The target is a siderophore-interacting protein from Alphaproteobacteria.

Target sequence: MQPGDEVGMIGPVGRPLKAAAEHYLLGADETGLPAIARLLETLPSHVTGDAFIEVASEAEVQPIANRTGITLHWIYREGAPAGDLLAAKVMATPFPAGNAFGWFAAEAEYATRIREYWRGSLGLGRDATLVAAYWRRGASGHMAG

Starting minibinder: SRAFRELHRFAAREALKMLGAPPSNLIRSELTRRSPKKFTLVVYYRDKDGEREVDTFHVELLN

The predicted pose of the binder on its target:
């Protein structure tokens, strides 16, 4: 890494969904879109749940191969503050009962809000949640907040 | 190299932030070059409950 380099980080990744969960609550913004698409392609066809994907507008919708029982909900920002609609939808959705798993992948600012809600307010453990954050900045900088 | 070591330190610190774990909870980390600009970071750490965990991150030089 040289001074002036821009560094991107994504993670945690490659973590298998623990305990072969059956009911899912998923969330992503456009930075997490490739990850949620890969997750939906990987999950067994019998799982159920809800996935919320926030993009800037309907024009940003991408085809996603989804052979699961998870329902996709596209959220269009349309000029609203990034992440606010996504976070509101995910927090308003009851966390599934039973063998359930929460998965969230977004810009770090909003990913942190979901992590604090699931892990803090709801008391969910790391065996029931995974929150991946996306961070991009120069070598010595902070992510813009 | 010095550049590699600096990237490793930076990435490990940022990974702990992304995991919501304090920096003192880091046990060790391993940065592996996959290509000239892409790396895999493995972080061994203690979570907030004191349980040992391992997580993987992708790291990329974007320019």
């Amino acid at each position: 890494m040289q001074p002036g380099d821009e560094v991107g980080m994504i993670g945690p990744v490659g973590r298998p969904l623990k305990a072969a969960a059956e009911h899912y609550l998923l969330g992503a913004d456009e930075t997490g879109l490739p990850a949620i698409a890969r997750l939906l392609e990987t999950l067994p066809s019998h799982v159920t749940g809800d996935a919320f994907i926030e993009v800037a507008s309907e024009a940003e919708v991408q085809p996603i191969a989804n052979r699961t029982g998870i329902t996709l909900h596209w959220i269009y920002r349309e000029g609203a503050p990034a992440g606010d609609l996504l976070a509101a939808k995910v927090m308003a959705t009851p966390f599934p009962a039973g063998n359930a798993f929460g998965w969230f992948a977004a810009e770090a600012e909003y990913a942190t809000r979901i992590r604090e809600y699931w892990r803090g307010s709801l008391g969910l453990g790391r065996d029931a949640t995974l929150v991946a954050a996306y961070w991009r900045r120069g070598a010595s900088g902070h992510m813009a907040g | 190299s010095r550049a590699f070591r600096e990237l490793h330190r930076f990435a490990a610190r940022e990974a702990l932030k992304m995991l919501g774990a304090p920096p003192s909870n880091l046990i060790r980390s391993e940065l592996t070059r996959r290509s000239p600009k892409k790396f895999t970071l493995v972080v061994y750490y203690r979570d907030k409950d004191g349980e040992r965990e391992v997580d993987t991150f992708h790291v990329e030089l974007l320019n």

All structures and binding effects here come from computation rather than experiment.

Problem: With the starting binder as the baseline, what happens with alanine in place of Leu7, isoleucine in place of Asp55 and methionine in place of Phe57?

Solution: The modelled interaction gets far weaker, and the edits are dropped. In the baseline, Leu7 rests against target Met1 and Val7, Asp55 forms a salt bridge with target Arg15, and Phe57 covers target Met9 through Pro12. The edited binder cannot be placed reliably, so lost packing and charge pairing are only plausible causes.

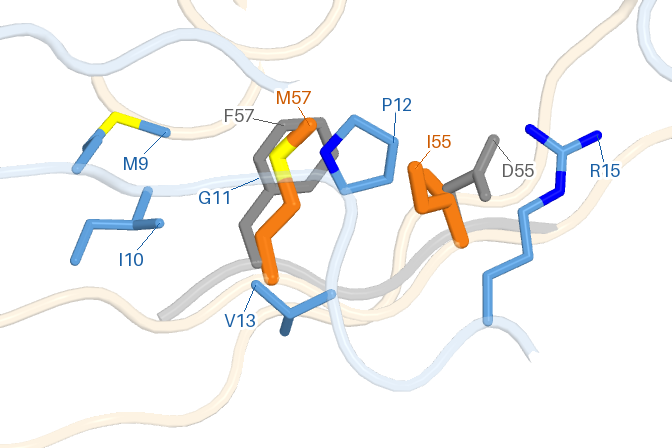
Methionine in place of Phe57 and isoleucine in place of Asp55, overlaid on the baseline pose, with old side chains gray, new ones orange, and target Met9 through Val13 and Arg15 blue. Throughout, dashed lines are the polar contacts of just the one model drawn; only those that persist from model to model count as bonds in the text.

Problem: What about methionine in place of Leu7, alanine in place of Phe10 and leucine in place of Val59?

Solution: The modelled interaction weakens, so the baseline stands. Binder positions 7 and 10 both let go of target Met1 and Val7: Met7 only grazes target Arg137, and Ala10 keeps just target Trp135. Binder Leu59 reaches target Val7 as well as Met9, apparently too little compensation.

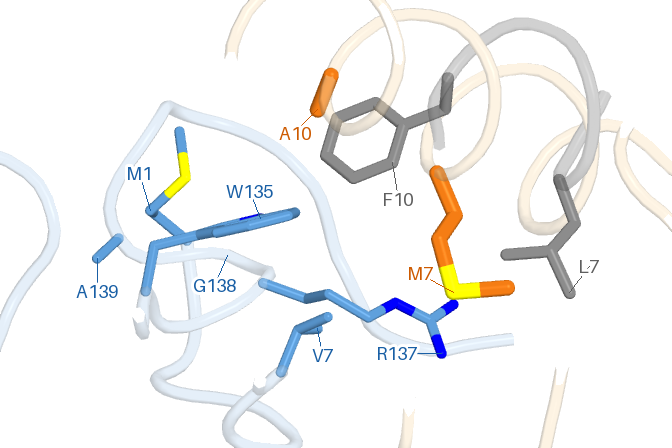
Alanine in place of Phe10 and methionine in place of Leu7, with target Met1, Val7, Trp135 and Arg137.

Problem: How does the binder fare with tyrosine in place of Met18, tryptophan in place of Glu53 and serine in place of Val59?

Solution: Its modelled interaction is much weaker, and nothing is kept. Binder Met18 and Val59 both touched target Met9, while Glu53 paired with target Arg126. Tryptophan cannot form that salt bridge and serine offers little nonpolar surface, though the new contacts are unknown.

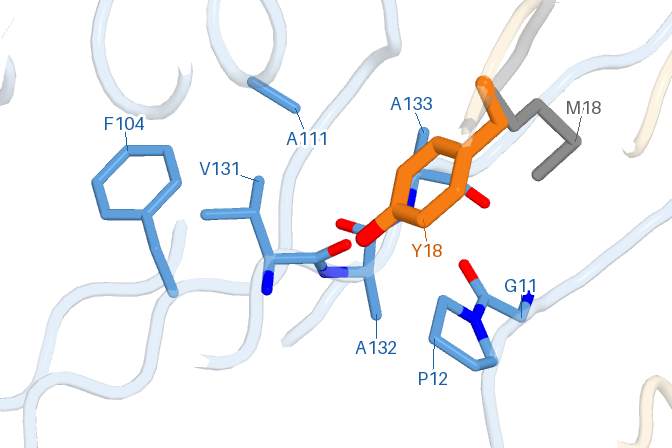
Tyrosine in place of Met18, overlaid on the baseline pose near target Gly11, Pro12, Val131 and Ala133.

Problem: What follows from leucine in place of Phe4, lysine in place of Asp47 and tyrosine in place of Asp55?

Solution: A far weaker modelled interaction rules this design out. Binder Phe4 and Asp47 only brushed target Met1 and Arg126, respectively. No dependable pose emerges, but removing acids and adding a positive charge near target Arg15 and Arg126 may be unfavorable.

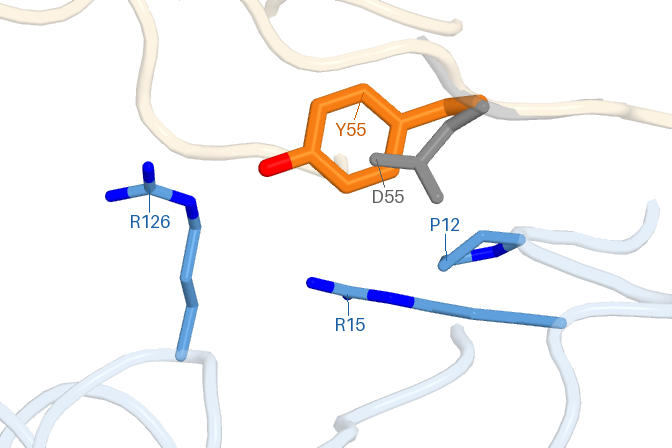
Tyrosine in place of Asp55, overlaid on the baseline pose beside target Pro12, Arg15 and Arg126.

Problem: What does lysine in place of Arg34 do?

Solution: The modelled interaction stays about the same, and Arg34 remains. On the binder's first strand, neither positive side chain makes lasting contact with the target. Elsewhere, binder Lys17 comes near the like-charged target Arg137, without evident cost.

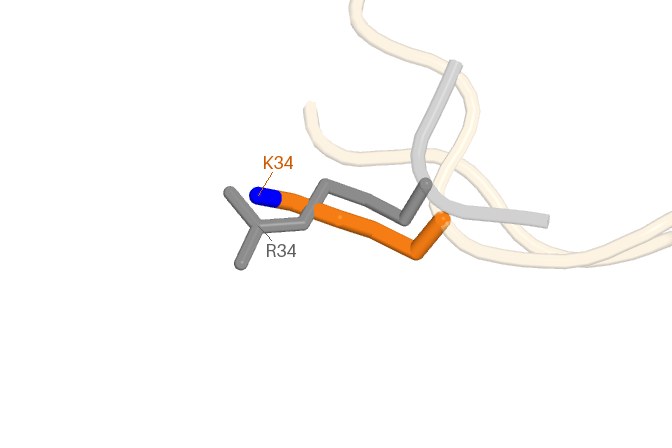
Lysine in place of Arg34, with no target residue near enough to draw.

Problem: What comes of tyrosine in place of Leu19 and tryptophan in place of both Val59 and Leu61?

Solution: The modelled interaction weakens sharply, leaving the baseline unchanged. The original residues touched target Pro12, Met9 and Asp5, respectively. Bulky rings on the binder's third strand might disturb its backbone pairing with the target, but the pose is too uncertain to tell.

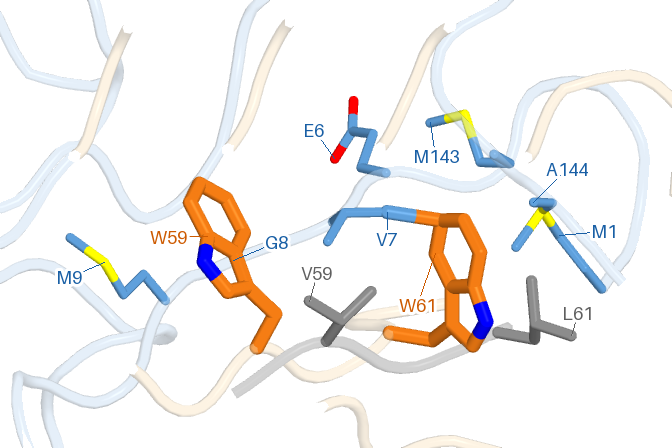
Tryptophan in place of Val59 and Leu61, with target Met1 and Glu6 through Met9.

Problem: How about leucine in place of Phe10, glutamine in place of Leu41 and isoleucine in place of Phe57?

Solution: The design is set aside with a much weaker modelled interaction. Binder Phe10 lay against target Met1, Val7 and Trp135, and Leu41 skimmed target Met9. With no trustworthy new pose, one can only infer that smaller side chains may cover less than the rings of Phe10 and Phe57.

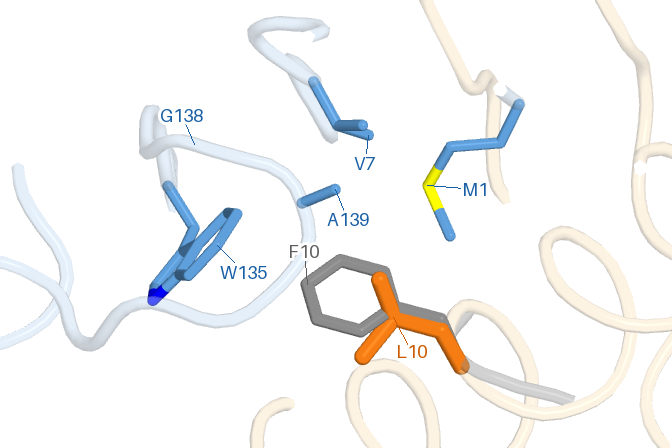
Leucine in place of Phe10, overlaid on the baseline pose by target Met1, Val7 and Trp135.

Problem: What if the binder has tryptophan in place of Ala3 and glutamine in place of both Gly20 and Phe57?

Solution: The modelled interaction becomes far weaker, and the baseline holds. Binder Ala3 sat against target Met1 with a backbone hydrogen bond, and Gly20 lay at the fringe by target Arg115. Crowding at position 3 or a polar group facing target Met9 and Pro12 could be responsible, though the arrangement is unresolved.

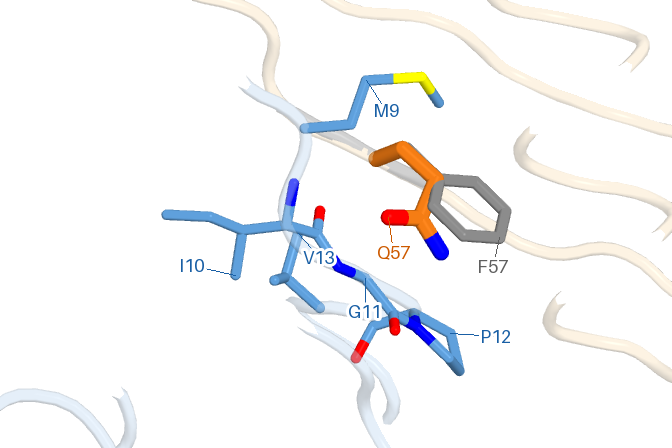
Glutamine in place of Phe57, overlaid on the baseline pose along target Met9 through Val13.

Problem: What is the effect of lysine in place of Glu14, asparagine in place of Glu60 and valine in place of Leu62?

Solution: Together they greatly weaken the modelled interaction and are discarded. Binder Glu14 touched target Met9 and Trp135, Glu60 and Leu62 bonded to the target backbone, and Leu62 nestled among target Glu6, Val7, Gly8 and Arg136. The new placement is unclear, but valine may fall short there, and target Arg137 may repel lysine.

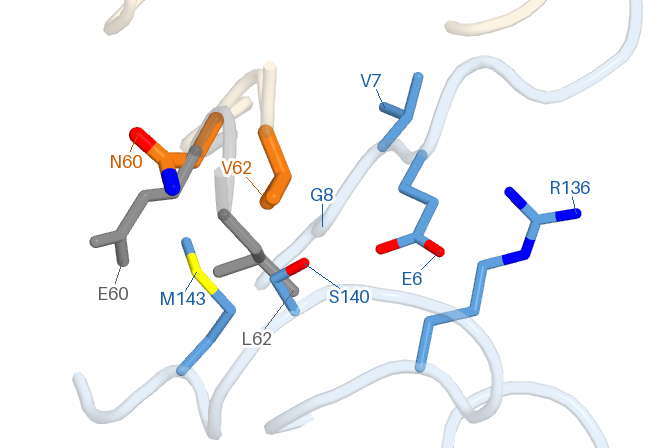
Valine in place of Leu62 and asparagine in place of Glu60, with target Glu6 through Gly8 and Arg136.

Problem: What happens with alanine in place of Glu6, valine in place of Ala21 and alanine in place of Ser29 on the binder?

Solution: The modelled interaction gets stronger, and this design becomes the baseline. Binder position 6 grazes target Met1 before and after, while the other two make no lasting target contact, so their own contacts do not explain the gain. Elsewhere, binder Glu14 gains target Arg137 and Phe57 gains target Trp135, while binder Phe10, Met18 and Leu19 lose target Trp135, Met9 and Pro12, respectively. No single edit can take the credit.

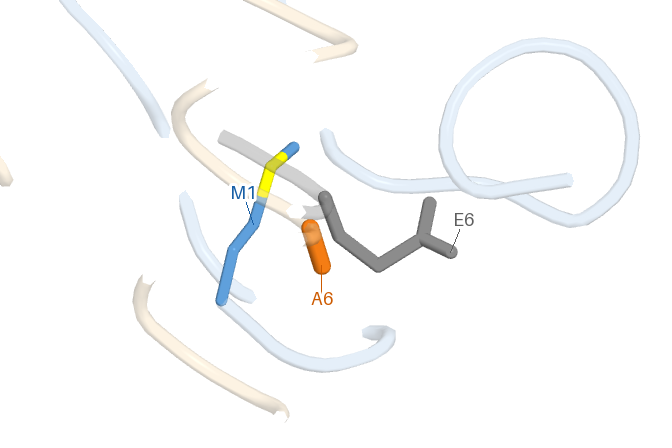
Alanine in place of binder Glu6, beside target Met1.

Problem: What about valine in place of Phe10, asparagine in place of Ala11 and serine in place of Glu60?

Solution: This design is far weaker in its modelled interaction and goes no further. In the baseline, Phe10 touches target Met1, Val7, Arg137 and Met143, Ala11 meets target Met9, and Glu60 pairs with target Gly8 through the backbone. A smaller, more polar helix face may fit poorly, though no reliable structure confirms it.

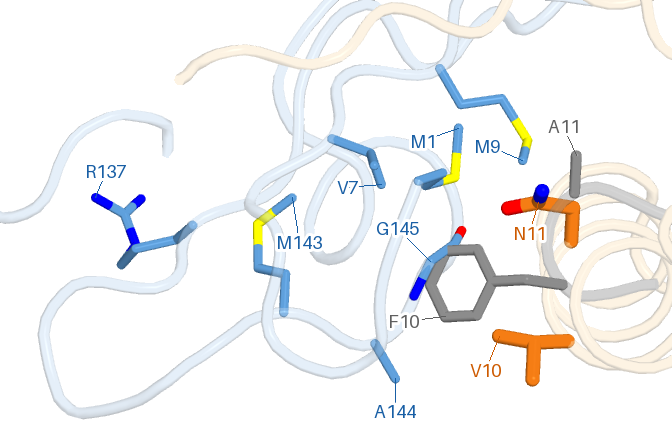
Valine in place of Phe10 and asparagine in place of Ala11, with target Met1, Val7, Met9 and Arg137.

Problem: What does phenylalanine in place of Leu19 do?

Solution: It strengthens the modelled interaction and joins the baseline. Leucine, at the end of the binder's helix, only skimmed target Arg115 and Arg126. Phenylalanine settles against target Pro12, and its backbone hydrogen-bonds to target Arg115. Aromatic rings often sit well on proline, which may explain the gain even though binder Asp55 loses its salt bridge with target Arg15.

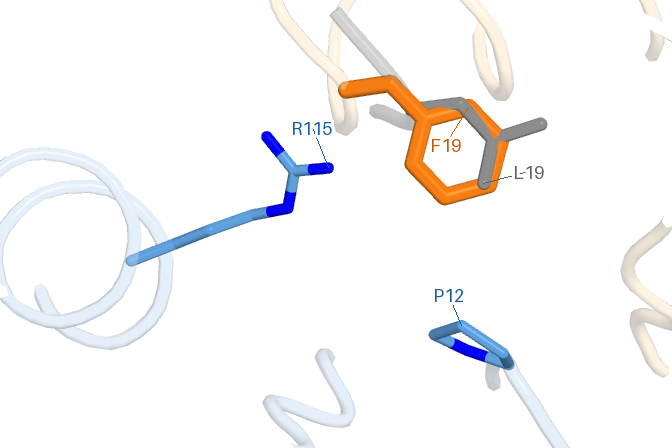
Phenylalanine in place of Leu19, with target Pro12 and Arg115.

Problem: How does the binder respond to glutamate in place of Leu7, arginine in place of Phe10 and leucine in place of Glu14?

Solution: The modelled interaction turns much weaker, so the baseline stays. Charges replace the hydrophobic residues covering target Met1 and Val7. Leucine also cannot reproduce Glu14's hydrogen bond to target Trp135 or its salt bridge with target Arg137. Either mismatch could matter, and the resulting pose is uncertain.

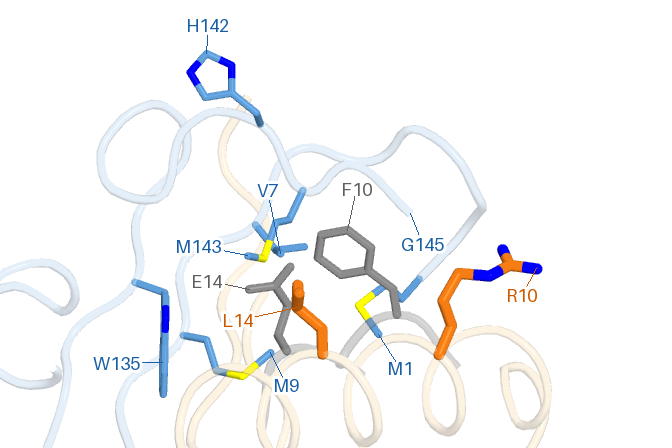
Arginine in place of Phe10 and leucine in place of Glu14, with target Met1, Val7, Met9 and Trp135.

Problem: What results from proline in place of both Asp47 and Glu53, with isoleucine in place of Phe57?

Solution: The modelled interaction is far weaker, and none is retained. Binder Asp47 brushed target Arg119, Glu53 paired with target Arg126, and Phe57 spanned target Met9 through Pro12 and Trp135. No firm pose is found, but proline lacks a backbone hydrogen-bond donor and may distort the strands, on top of the missing charge and ring.

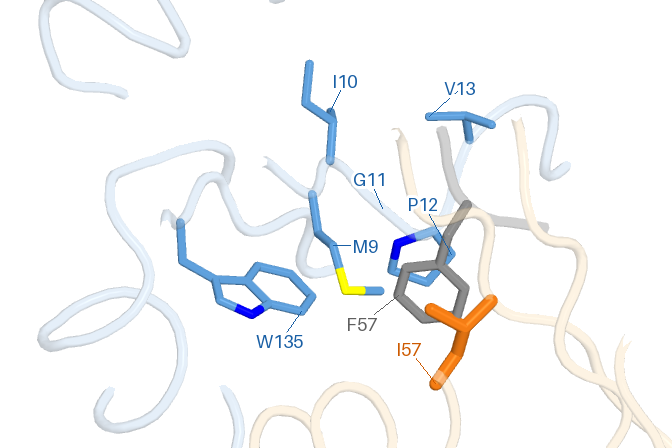
Isoleucine in place of Phe57, overlaid on the baseline pose with target Met9 through Val13 and Trp135.

Problem: What about lysine in place of Leu7, tyrosine in place of Phe57 and phenylalanine in place of Leu61?

Solution: A large weakening of the modelled interaction leaves the baseline as it is. Binder Leu61 had only glancing contact with target Asp5, Glu6 and Val7. Lysine's charge may suit target Met1 and Val7 poorly, and tyrosine's hydroxyl may lack room or a partner, but the new contacts cannot be established.

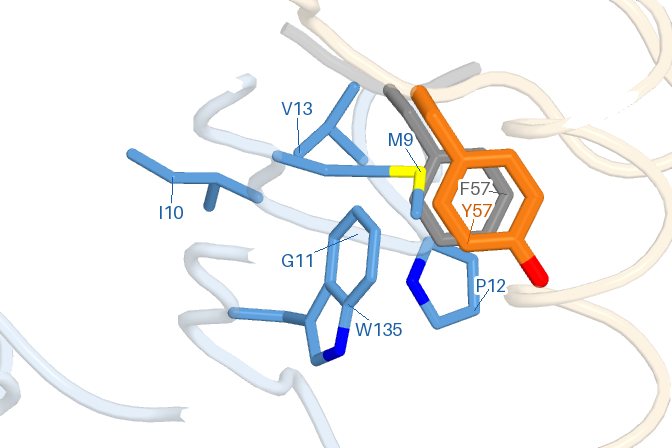
Tyrosine in place of Phe57, with target Met9 through Val13 and Trp135.

Problem: What comes of phenylalanine in place of Glu60?

Solution: The modelled interaction is essentially unchanged, and the baseline keeps Glu60. The backbone hydrogen bond to target Gly8 survives, and the ring adds contact with target Ile10 to no clear benefit. This position seems to contribute mainly through its backbone.

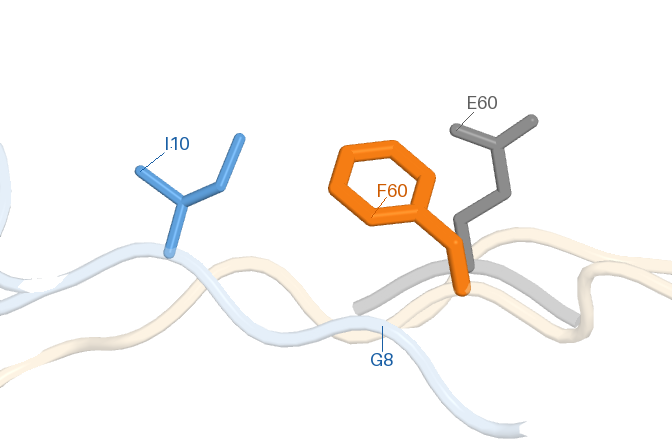
Phenylalanine in place of Glu60, with target Gly8 and Ile10.

Problem: What happens with asparagine in place of Lys17, isoleucine in place of Leu41 and tyrosine in place of Asn63?

Solution: The modelled interaction gets much weaker, and the edits are left out. Binder Lys17 and Leu41 had little or no target contact, whereas Asn63 hydrogen-bonded to target Asp5 and the backbone of target Glu6. Tyrosine may not preserve those bonds, though without a credible pose the cause stays open.

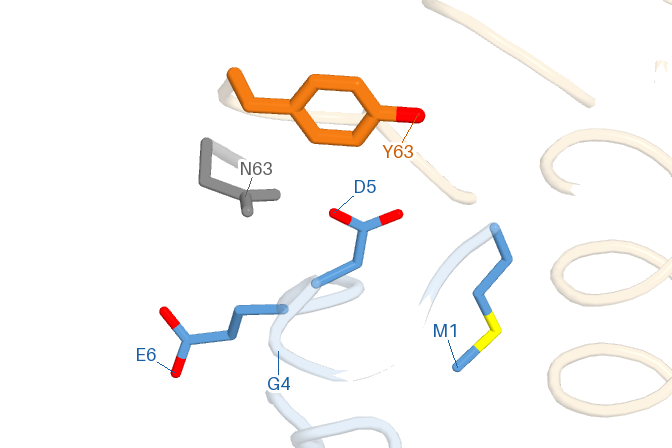
Tyrosine in place of Asn63, overlaid on the baseline pose near target Gly4, Asp5 and Glu6.

The best design carries alanine in place of Glu6, valine in place of Ala21, alanine in place of Ser29 and phenylalanine in place of Leu19. Its interface is confidently predicted, and its modelled interaction is far stronger than at the start.

Final sequence: SRAFRALHRFAAREALKMFGVPPSNLIRAELTRRSPKKFTLVVYYRDKDGEREVDTFHVELLN

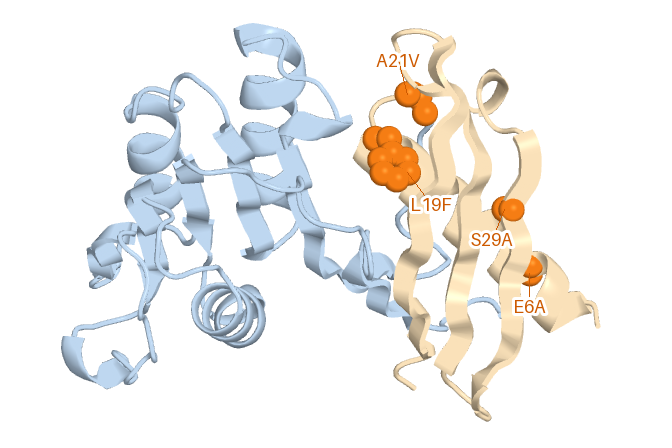
The whole final complex, with the target pale blue, the binder pale orange and the side chains that differ from the start as orange spheres.

The predictions favor a binder strand whose backbone pairs with the target's, joining binder Thr56, His58, Glu60 and Leu62 to target Val13, Ile10, Gly8 and Glu6. Beside it, they favor hydrophobic cover: binder Leu7 and Phe10 over target Met1 and Val7, binder Ala11, Phe57 and Val59 around target Met9, and binder Met18 against target Ala133 and Trp135. Phenylalanine at binder position 19, against target Pro12, is the one gain traced to a single edit. Polar partners complete the site, with binder Glu14 facing target Trp135 and Arg137, binder Glu53 and Asp55 facing target Arg126, and binder Asn63 facing target Asp5.

The predictions disfavor shrinking or charging the helix's hydrophobic face, replacing binder Phe57, removing the salt-bridging acids, and putting proline or tryptophan into the pairing strand. Those edits all come in combinations, so the cost of each alone remains an inference.